# A nanobody against a PIN-family toxin

The surface covered by this nanobody is made of helices and the short loops beside them, and it mixes hydrophobic side chains with charged and polar ones. It belongs to a bacterial protein of the PIN family, the putative toxin component of a toxin-antitoxin system. Every structure and binding effect described here is computed, not measured.

Target sequence: MKVILDSNVVMAGFLWPGICTRFFDLANSGQIDCFTSSDLIAEIDDVLHREQHAHHVTRTGLSAKQLVAHYRRFAQLIPARKLTEQICRDADDDAVLACALSAQASLIVTGDKDLRVLHPWRDIHILNPSQALRFIEAQATQK

Starting nanobody: QVQLQESGGGLVQAGGSLRLSCAASGNTSSTYLMGWYRQAPGKEREFVAAIFRDGFAPYADSVKGRFTISRDNAKNTVYLQMNSLKPEDTAVYYCASGYLEYWGQGTQVTVSS

The two are predicted to dock like this:
Amino acid sequence: MKVILDSNVVMAGFLWPGICTRFFDLANSGQIDCFTSSDLIAEIDDVLHREQHAHHVTRTGLSAKQLVAHYRRFAQLIPARKLTEQICRDADDDAVLACALSAQASLIVTGDKDLRVLHPWRDIHILNPSQALRFIEAQATQK
Amino acid sequence: QVQLQESGGGLVQAGGSLRLSCAASGNTSSTYLMGWYRQAPGKEREFVAAIFRDGFAPYADSVKGRFTISRDNAKNTVYLQMNSLKPEDTAVYYCASGYLEYWGQGTQVTVSS
Repeated sequence: MKVILDSNVVMAGFLWPGICTRFFDLANSGQIDCFTSSDLIAEIDDVLHREQHAHHVTRTGLSAKQLVAHYRRFAQLIPARKLTEQICRDADDDAVLACALSAQASLIVTGDKDLRVLHPWRDIHILNPSQALRFIEAQATQK
Repeated sequence: QVQLQESGGGLVQAGGSLRLSCAASGNTSSTYLMGWYRQAPGKEREFVAAIFRDGFAPYADSVKGRFTISRDNAKNTVYLQMNSLKPEDTAVYYCASGYLEYWGQGTQVTVSS
């Protein structure tokens, strides 16, 4: 299954104990194929450098650069063309949609309501982390 | 809740080796990233090494090439193999998980010259 993780899901997987780290385990075991783009990597890097997250990044014992490098070990970088028109209010959200189209992804994992209201979008599921995990598990077990 | 139990500390001569262990029990989602930190008397606690569940392992520059972190995911246990020990490595070594939310009680490592 081809999956896009939005930048805040990736950040949460690095900075907090919780459900988002499960997607890293699924990608590393080959149960999902995680894709990213240069635009999404740049957003993850930007988010990890925000002052409000500096204490949490320091708590990992790693730099933002090291965290991005870890994500790049299992997230496949692809060229993603920008959308021909803006779909979301925030252009950074359109980068998620563009990456999903270019990857031919089945799933976008995001907590962002502006993205989730589009679900389903061009046969792409747009689900929050809890819903996404249940969806992945149901596909794996032939429900 | 995660509980962490360190073992393997002790007294060793400079140039010697020790192997530390940290066994984790409880919520496995909190053990995705585990690490070793150390605190010498009068100093702040400092990063030594970390390891992700997939085996990716960053190190502090002061220990690269001398220390090796590893993990056994089936036992939920992390190891720190410490070789070529120096008196400067003398500290209490702490295991941490849950992005530094959970800490072990610490194990003393003393390196005599």

Residues are numbered sequentially along each chain, not by an antibody convention. The site draws on two stretches of the target, Gly13 to Asn28 and Thr58 to Phe74. Each mutant is made from the baseline, the best design so far, and compared with it. The starting nanobody has no reliably predicted position on the target.

## 1. D54N

If D54N is introduced, the predicted verdict is impaired binding. The change removes a negative charge from the binder's CDR2 while preserving the side chain's size. Neither version can be placed with confidence, so no contact explains the result. Asp54 stays.

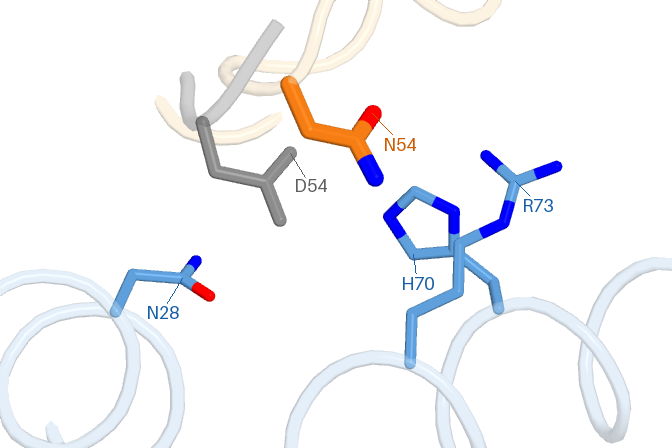
D54N near target Asn28, His70 and Arg73, with the old side chain in gray, the new one in orange and target residues in blue. Throughout, dashed lines are the polar contacts of just the one model drawn; the text goes by what most predictions agree on, which may be fewer bonds.

## 2. F52L and Y99L

Once F52L and Y99L are made, the binder is expected to grip the target more loosely than the baseline does. CDR2 and CDR3 each lose an aromatic ring. With no dependable pose before or after, the cost cannot be traced to either change, and both are dropped.

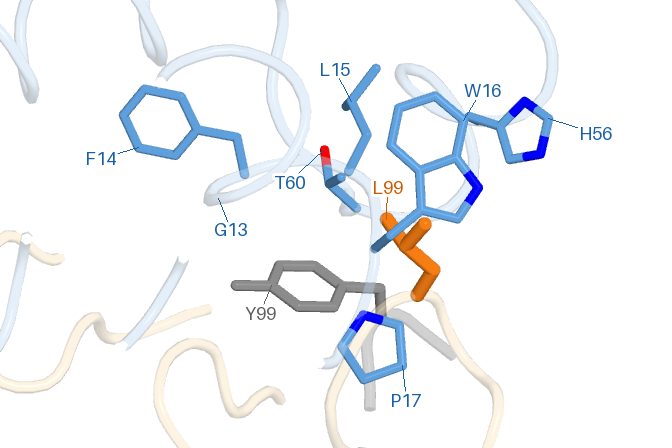
Y99L with target Gly13 to Pro17, His56 and Thr60.

## 3. G98D

The G98D mutant is predicted to bind worse. A flexible glycine in CDR3 becomes a charged residue, which might restrict the loop, but the pose remains uncertain and offers no evidence. Gly98 is retained.

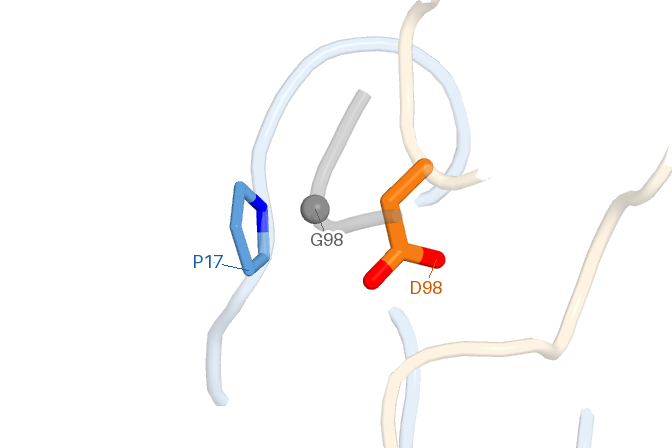
G98D beside target Pro17.

## 4. L33V and F56W

The pairing of L33V and F56W registers as a regression in computed binding. It shortens an aliphatic side chain in CDR1 and enlarges an aromatic one in CDR2. There are still no trustworthy contacts to interpret, and the starting design remains the baseline.

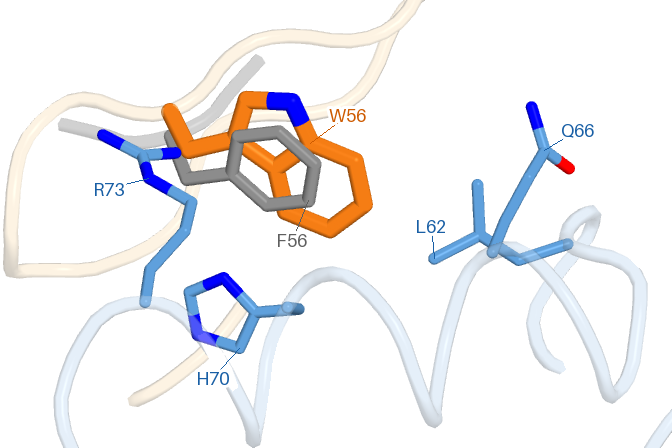
F56W with target Leu62, Gln66, His70 and Arg73.

## 5. S29D

S29D appears beneficial to predicted binding, and the nanobody now takes up a well-defined position. Its new Asp29, in CDR1, only grazes target Pro17, Gly18, Thr21 and Arg22. Attraction between the carboxylate and Arg22 may help orient the binder, although such light contact is thin evidence. This mutant becomes the baseline.

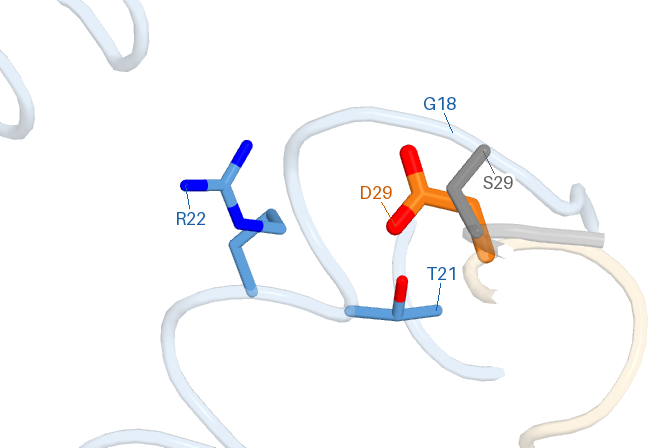
S29D near target Gly18, Thr21 and Arg22.

## 6. L33I

With L33I, the binder is modelled to bind far less readily. In the baseline, Leu33 of CDR1 rests against target Thr60 and Leu62, whereas the mutant cannot be placed reliably. Isoleucine is similarly hydrophobic but branches closer to the backbone, a shape that may fit poorly in this version of the interface. The baseline stands.

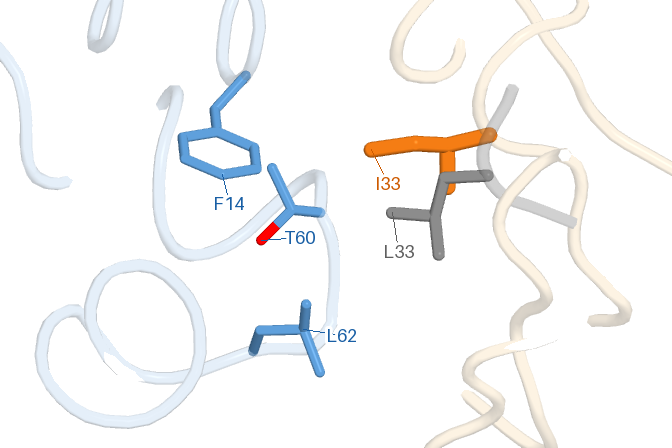
L33I with target Phe14, Thr60 and Leu62.

## 7. D54L

If D54L is introduced, the computed verdict is weaker binding. The binder's Asp54 lies against target Asn28, hydrogen-bonds to His70 and forms a salt bridge with Arg73. Leucine can make neither polar interaction, and the pose becomes uncertain. It presumably offers too little in exchange, and the change is discarded.

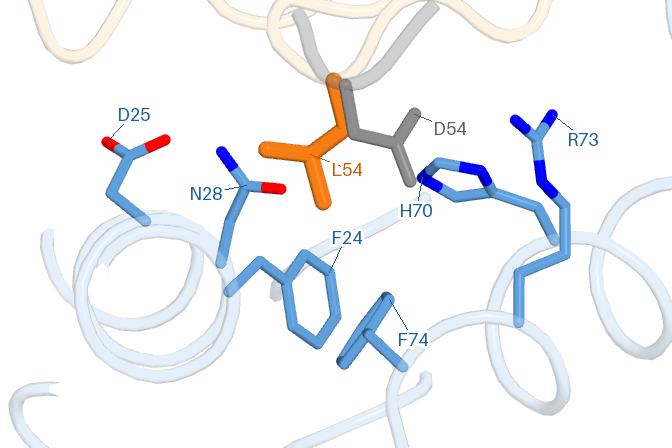
D54L among target Phe24, Asp25, Asn28, His70, Arg73 and Phe74.

## 8. L33I and D54F

Once L33I and D54F are made together, the binder is predicted to grip more tightly than the baseline does. Its Ile33 touches target Thr60 and Leu62, just as leucine did. Its Phe54 gives up the aspartate's bonds to His70 and Arg73 and lies against target Asp25 and Asn28.

Contacts shift elsewhere too. Binder Phe52, Pro58 and Tyr99 gain packing against target Leu67, Gln66 and Arg59, respectively. Binder Tyr32 and Arg53 lose their packing against target Asp25, and Tyr32 also leaves His70.

Since L33I alone is strongly unfavorable, D54F evidently makes the difference, perhaps because its broad ring supports an arrangement that accommodates isoleucine. Whether Ile33 itself helps here is unknown. Both changes are carried forward.

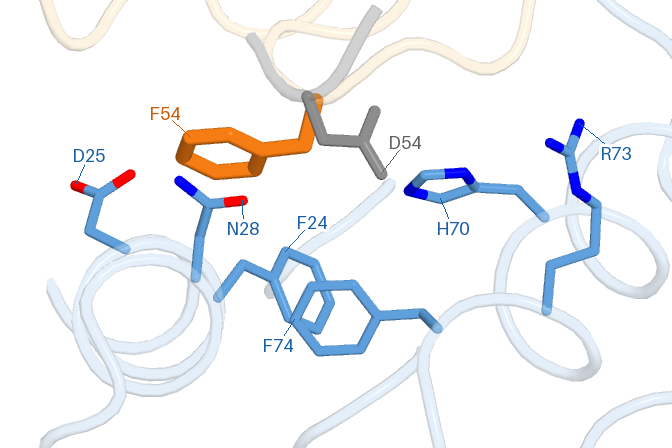
D54F among target Phe24, Asp25, Asn28, His70, Arg73 and Phe74.

## 9. F52H

The F52H mutant is expected to bind far worse. Phe52 of CDR2 sits among target Phe14, Leu62, Leu67 and His70, and with histidine in its place no convincing pose emerges. A polar imidazole is probably ill suited to this largely hydrophobic patch. The baseline is unchanged.

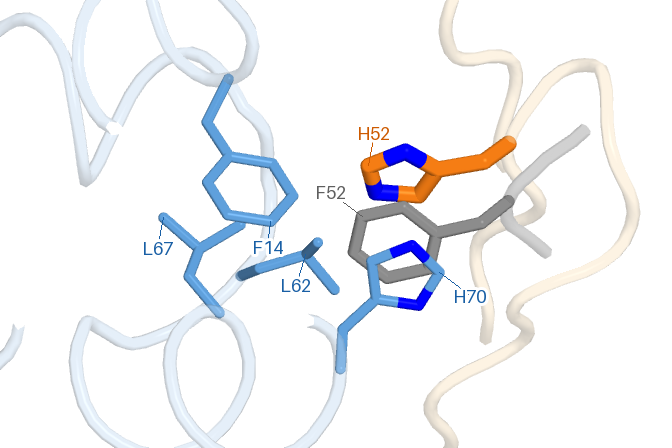
F52H with target Phe14, Leu62, Leu67 and His70.

## 10. L100V

L100V registers as a large predicted regression from the baseline. Leu100 of CDR3 contacts target Arg59 and Gly61 and shares a main-chain hydrogen bond with Arg59, while the mutant has no settled position. Valine has the same backbone groups, so its shorter reach or earlier branching is the likelier cause. Leu100 stays.

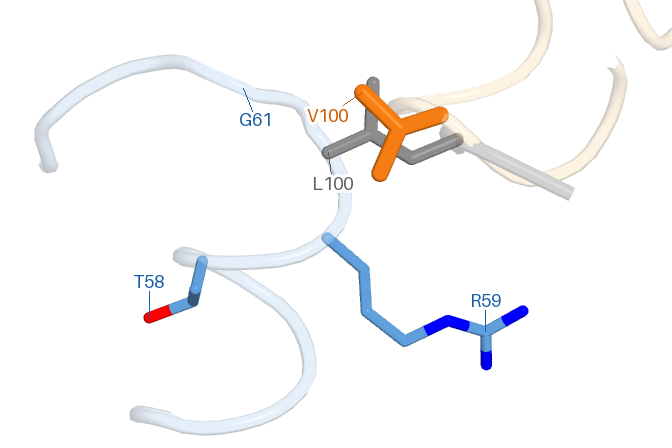
L100V, laid onto the earlier design's pose, beside target Thr58, Arg59 and Gly61.

## 11. F56L and A57T

F56L with A57T appears highly detrimental to modelled binding. In CDR2, Phe56 leans on target Ala69, His70 and Arg73, whereas Ala57 makes no lasting contact. The mutant's placement is unresolved. Loss of the ring's packing is a plausible reason, but threonine could also disturb the loop. Neither change is kept.

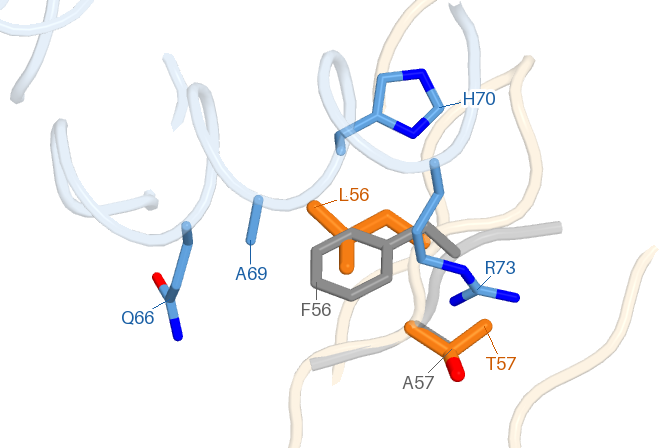
F56L and A57T, laid onto the earlier design's pose, near target Gln66, Ala69, His70 and Arg73.

## 12. F52V and P58N

With F52V and P58N, both in CDR2, the binder is predicted to bind far more readily. Its Val52 keeps contact with target His70 but no longer reaches Phe14, Leu62 or Leu67. Its Asn58 preserves the proline's packing against target Leu62 and Gln66, and adds hydrogen bonds to Gln66 and the backbone of Gly61.

In CDR1, Asp29 settles against target Gly18 and Arg22, and Tyr32 regains target His70. Meanwhile binder Phe47 parts from target Leu62, and binder Leu100 loses its main-chain bond to Arg59.

The new hydrogen bonds may outweigh the lost packing, or the small, nonpolar valine may let the loop seat better. The two effects cannot be separated, and both changes enter the baseline.

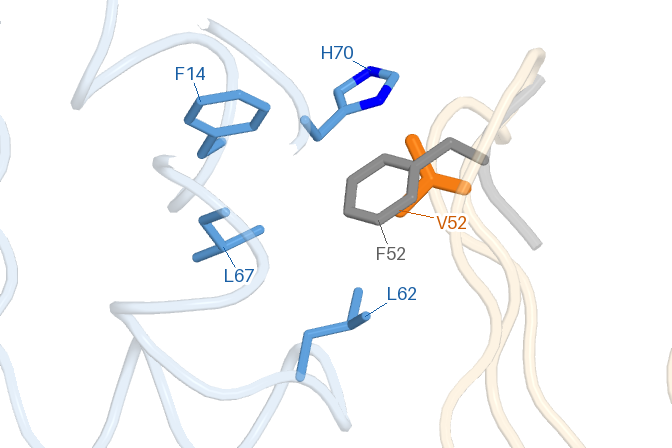
F52V with target Phe14, Leu62, Leu67 and His70.

## 13. F56Y

If F56Y is introduced, the expected result is impaired binding. Either ring at this CDR2 position meets target Leu62 and His70, so the local contacts do not explain the decline. Farther away, binder Tyr32 gains contact with target Phe14, and binder Gly98 gains a main-chain hydrogen bond with Thr60. Binder Tyr99, however, loses its packing against Thr60 and its hydrogen bond to the Phe14 backbone. The added hydroxyl, which finds no bonding partner on the target, may be costly to strip of water. Phe56 is retained.

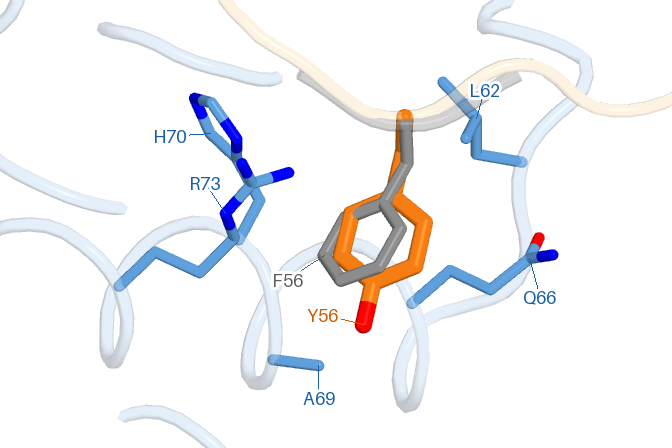
F56Y with target Leu62, Gln66, Ala69, His70 and Arg73.

## 14. E101P

Once E101P is made, the computed grip is tighter than the baseline's. Glu101 of CDR3 rests on target Pro17, whereas the proline merely brushes Arg59. Binder Leu100 now meets Pro17, and framework Tyr37 hydrogen-bonds to the Arg59 backbone. Binder Tyr99 gains contact with target Thr21, while giving up its packing against Thr60 and its hydrogen bonds to Phe14 and Arg59.

Because proline makes so little contact, its benefit is probably indirect, arising from a more constrained loop or the removal of a charge. The change is kept.

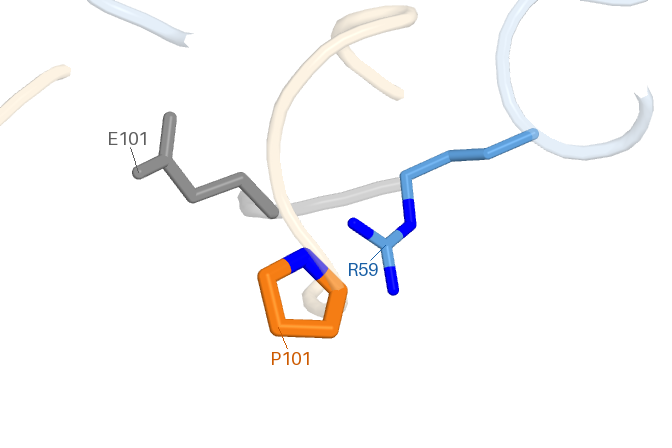
E101P near target Arg59, with the old binder laid onto the new pose.

## 15. Y99F and L100R

The mutant carrying Y99F and L100R is predicted to bind far worse. In CDR3, Tyr99 hydrogen-bonds to the backbone of target Gly13 and nestles against Phe14, Leu15, Trp16, Pro17 and Thr21, while Leu100 also covers Pro17. After the changes, no reliable pose remains. Removing the hydroxyl may break a polar anchor, and arginine may suit a nonpolar contact poorly, but neither is tested alone. Both are rejected.

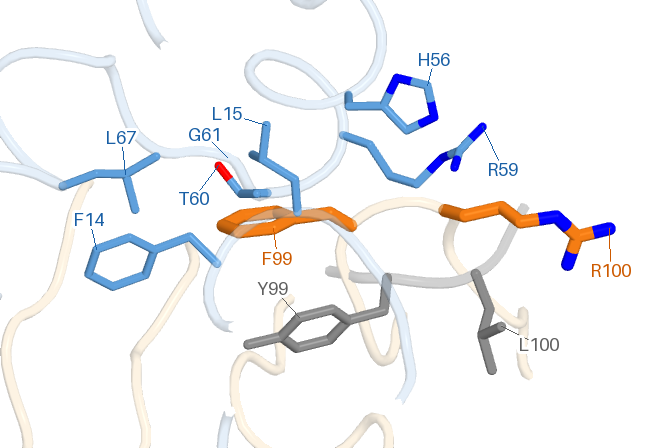
Y99F and L100R, laid onto the earlier design's pose, with target Phe14, Leu15, His56, Arg59, Thr60, Gly61 and Leu67.

## The resulting design

The best design overall is mutant 14, which carries S29D, L33I, F52V, D54F, P58N and E101P. It is predicted to bind far better than the starting nanobody, and its interface is modelled with confidence.

Final sequence: QVQLQESGGGLVQAGGSLRLSCAASGNTDSTYIMGWYRQAPGKEREFVAAIVRFGFANYADSVKGRFTISRDNAKNTVYLQMNSLKPEDTAVYYCASGYLPYWGQGTQVTVSS

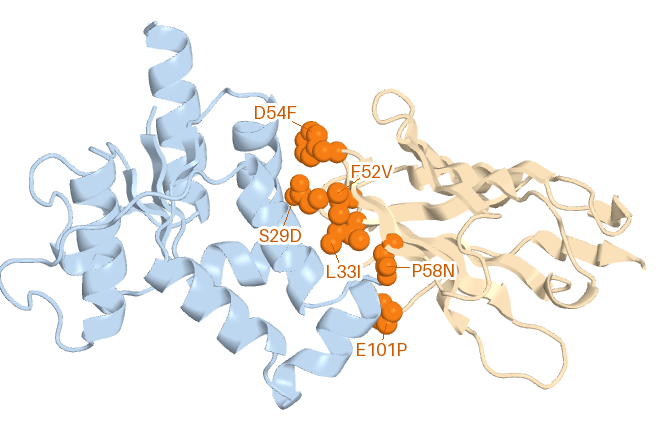
The whole final complex, with the target in pale blue, the binder in pale orange and the side chains that differ from the start as orange spheres.

## What the target asks of a binder

Along the target's first stretch, the predictions favor complementary charges beside aromatic packing. Binder Asp29 forms a salt bridge with target Arg22, and binder Arg53 forms one with Asp25. The binder's Phe54 covers Asp25 and Asn28, while its Tyr32 spans Thr21, Phe24 and His70, hydrogen-bonding to the last. In CDR3, the preferred combination is Tyr99 against target Gly13 to Pro17, Leu100 against Pro17, and a proline at 101.

Along the second stretch, they favor nonpolar side chains at binder positions 33, 52 and 56, facing target Thr60, Leu62, Gln66 and His70, with binder Phe47 and Ala50 over Gly61. Hydrogen-bonding side chains complete this region, as binder Tyr37 and Asn58 reach the target backbone at Arg59 and Gly61.

The predictions disfavor histidine at binder position 52, asparagine or leucine at 54, tyrosine at 56, aspartate at 98 and valine at 100. Every mutant that replaces Phe56, Tyr99 or Leu100 fares worse, though most carry a second change. These preferences depend on context: Ile33 is strongly disfavored when introduced alone, yet belongs to a favored interface alongside Phe54.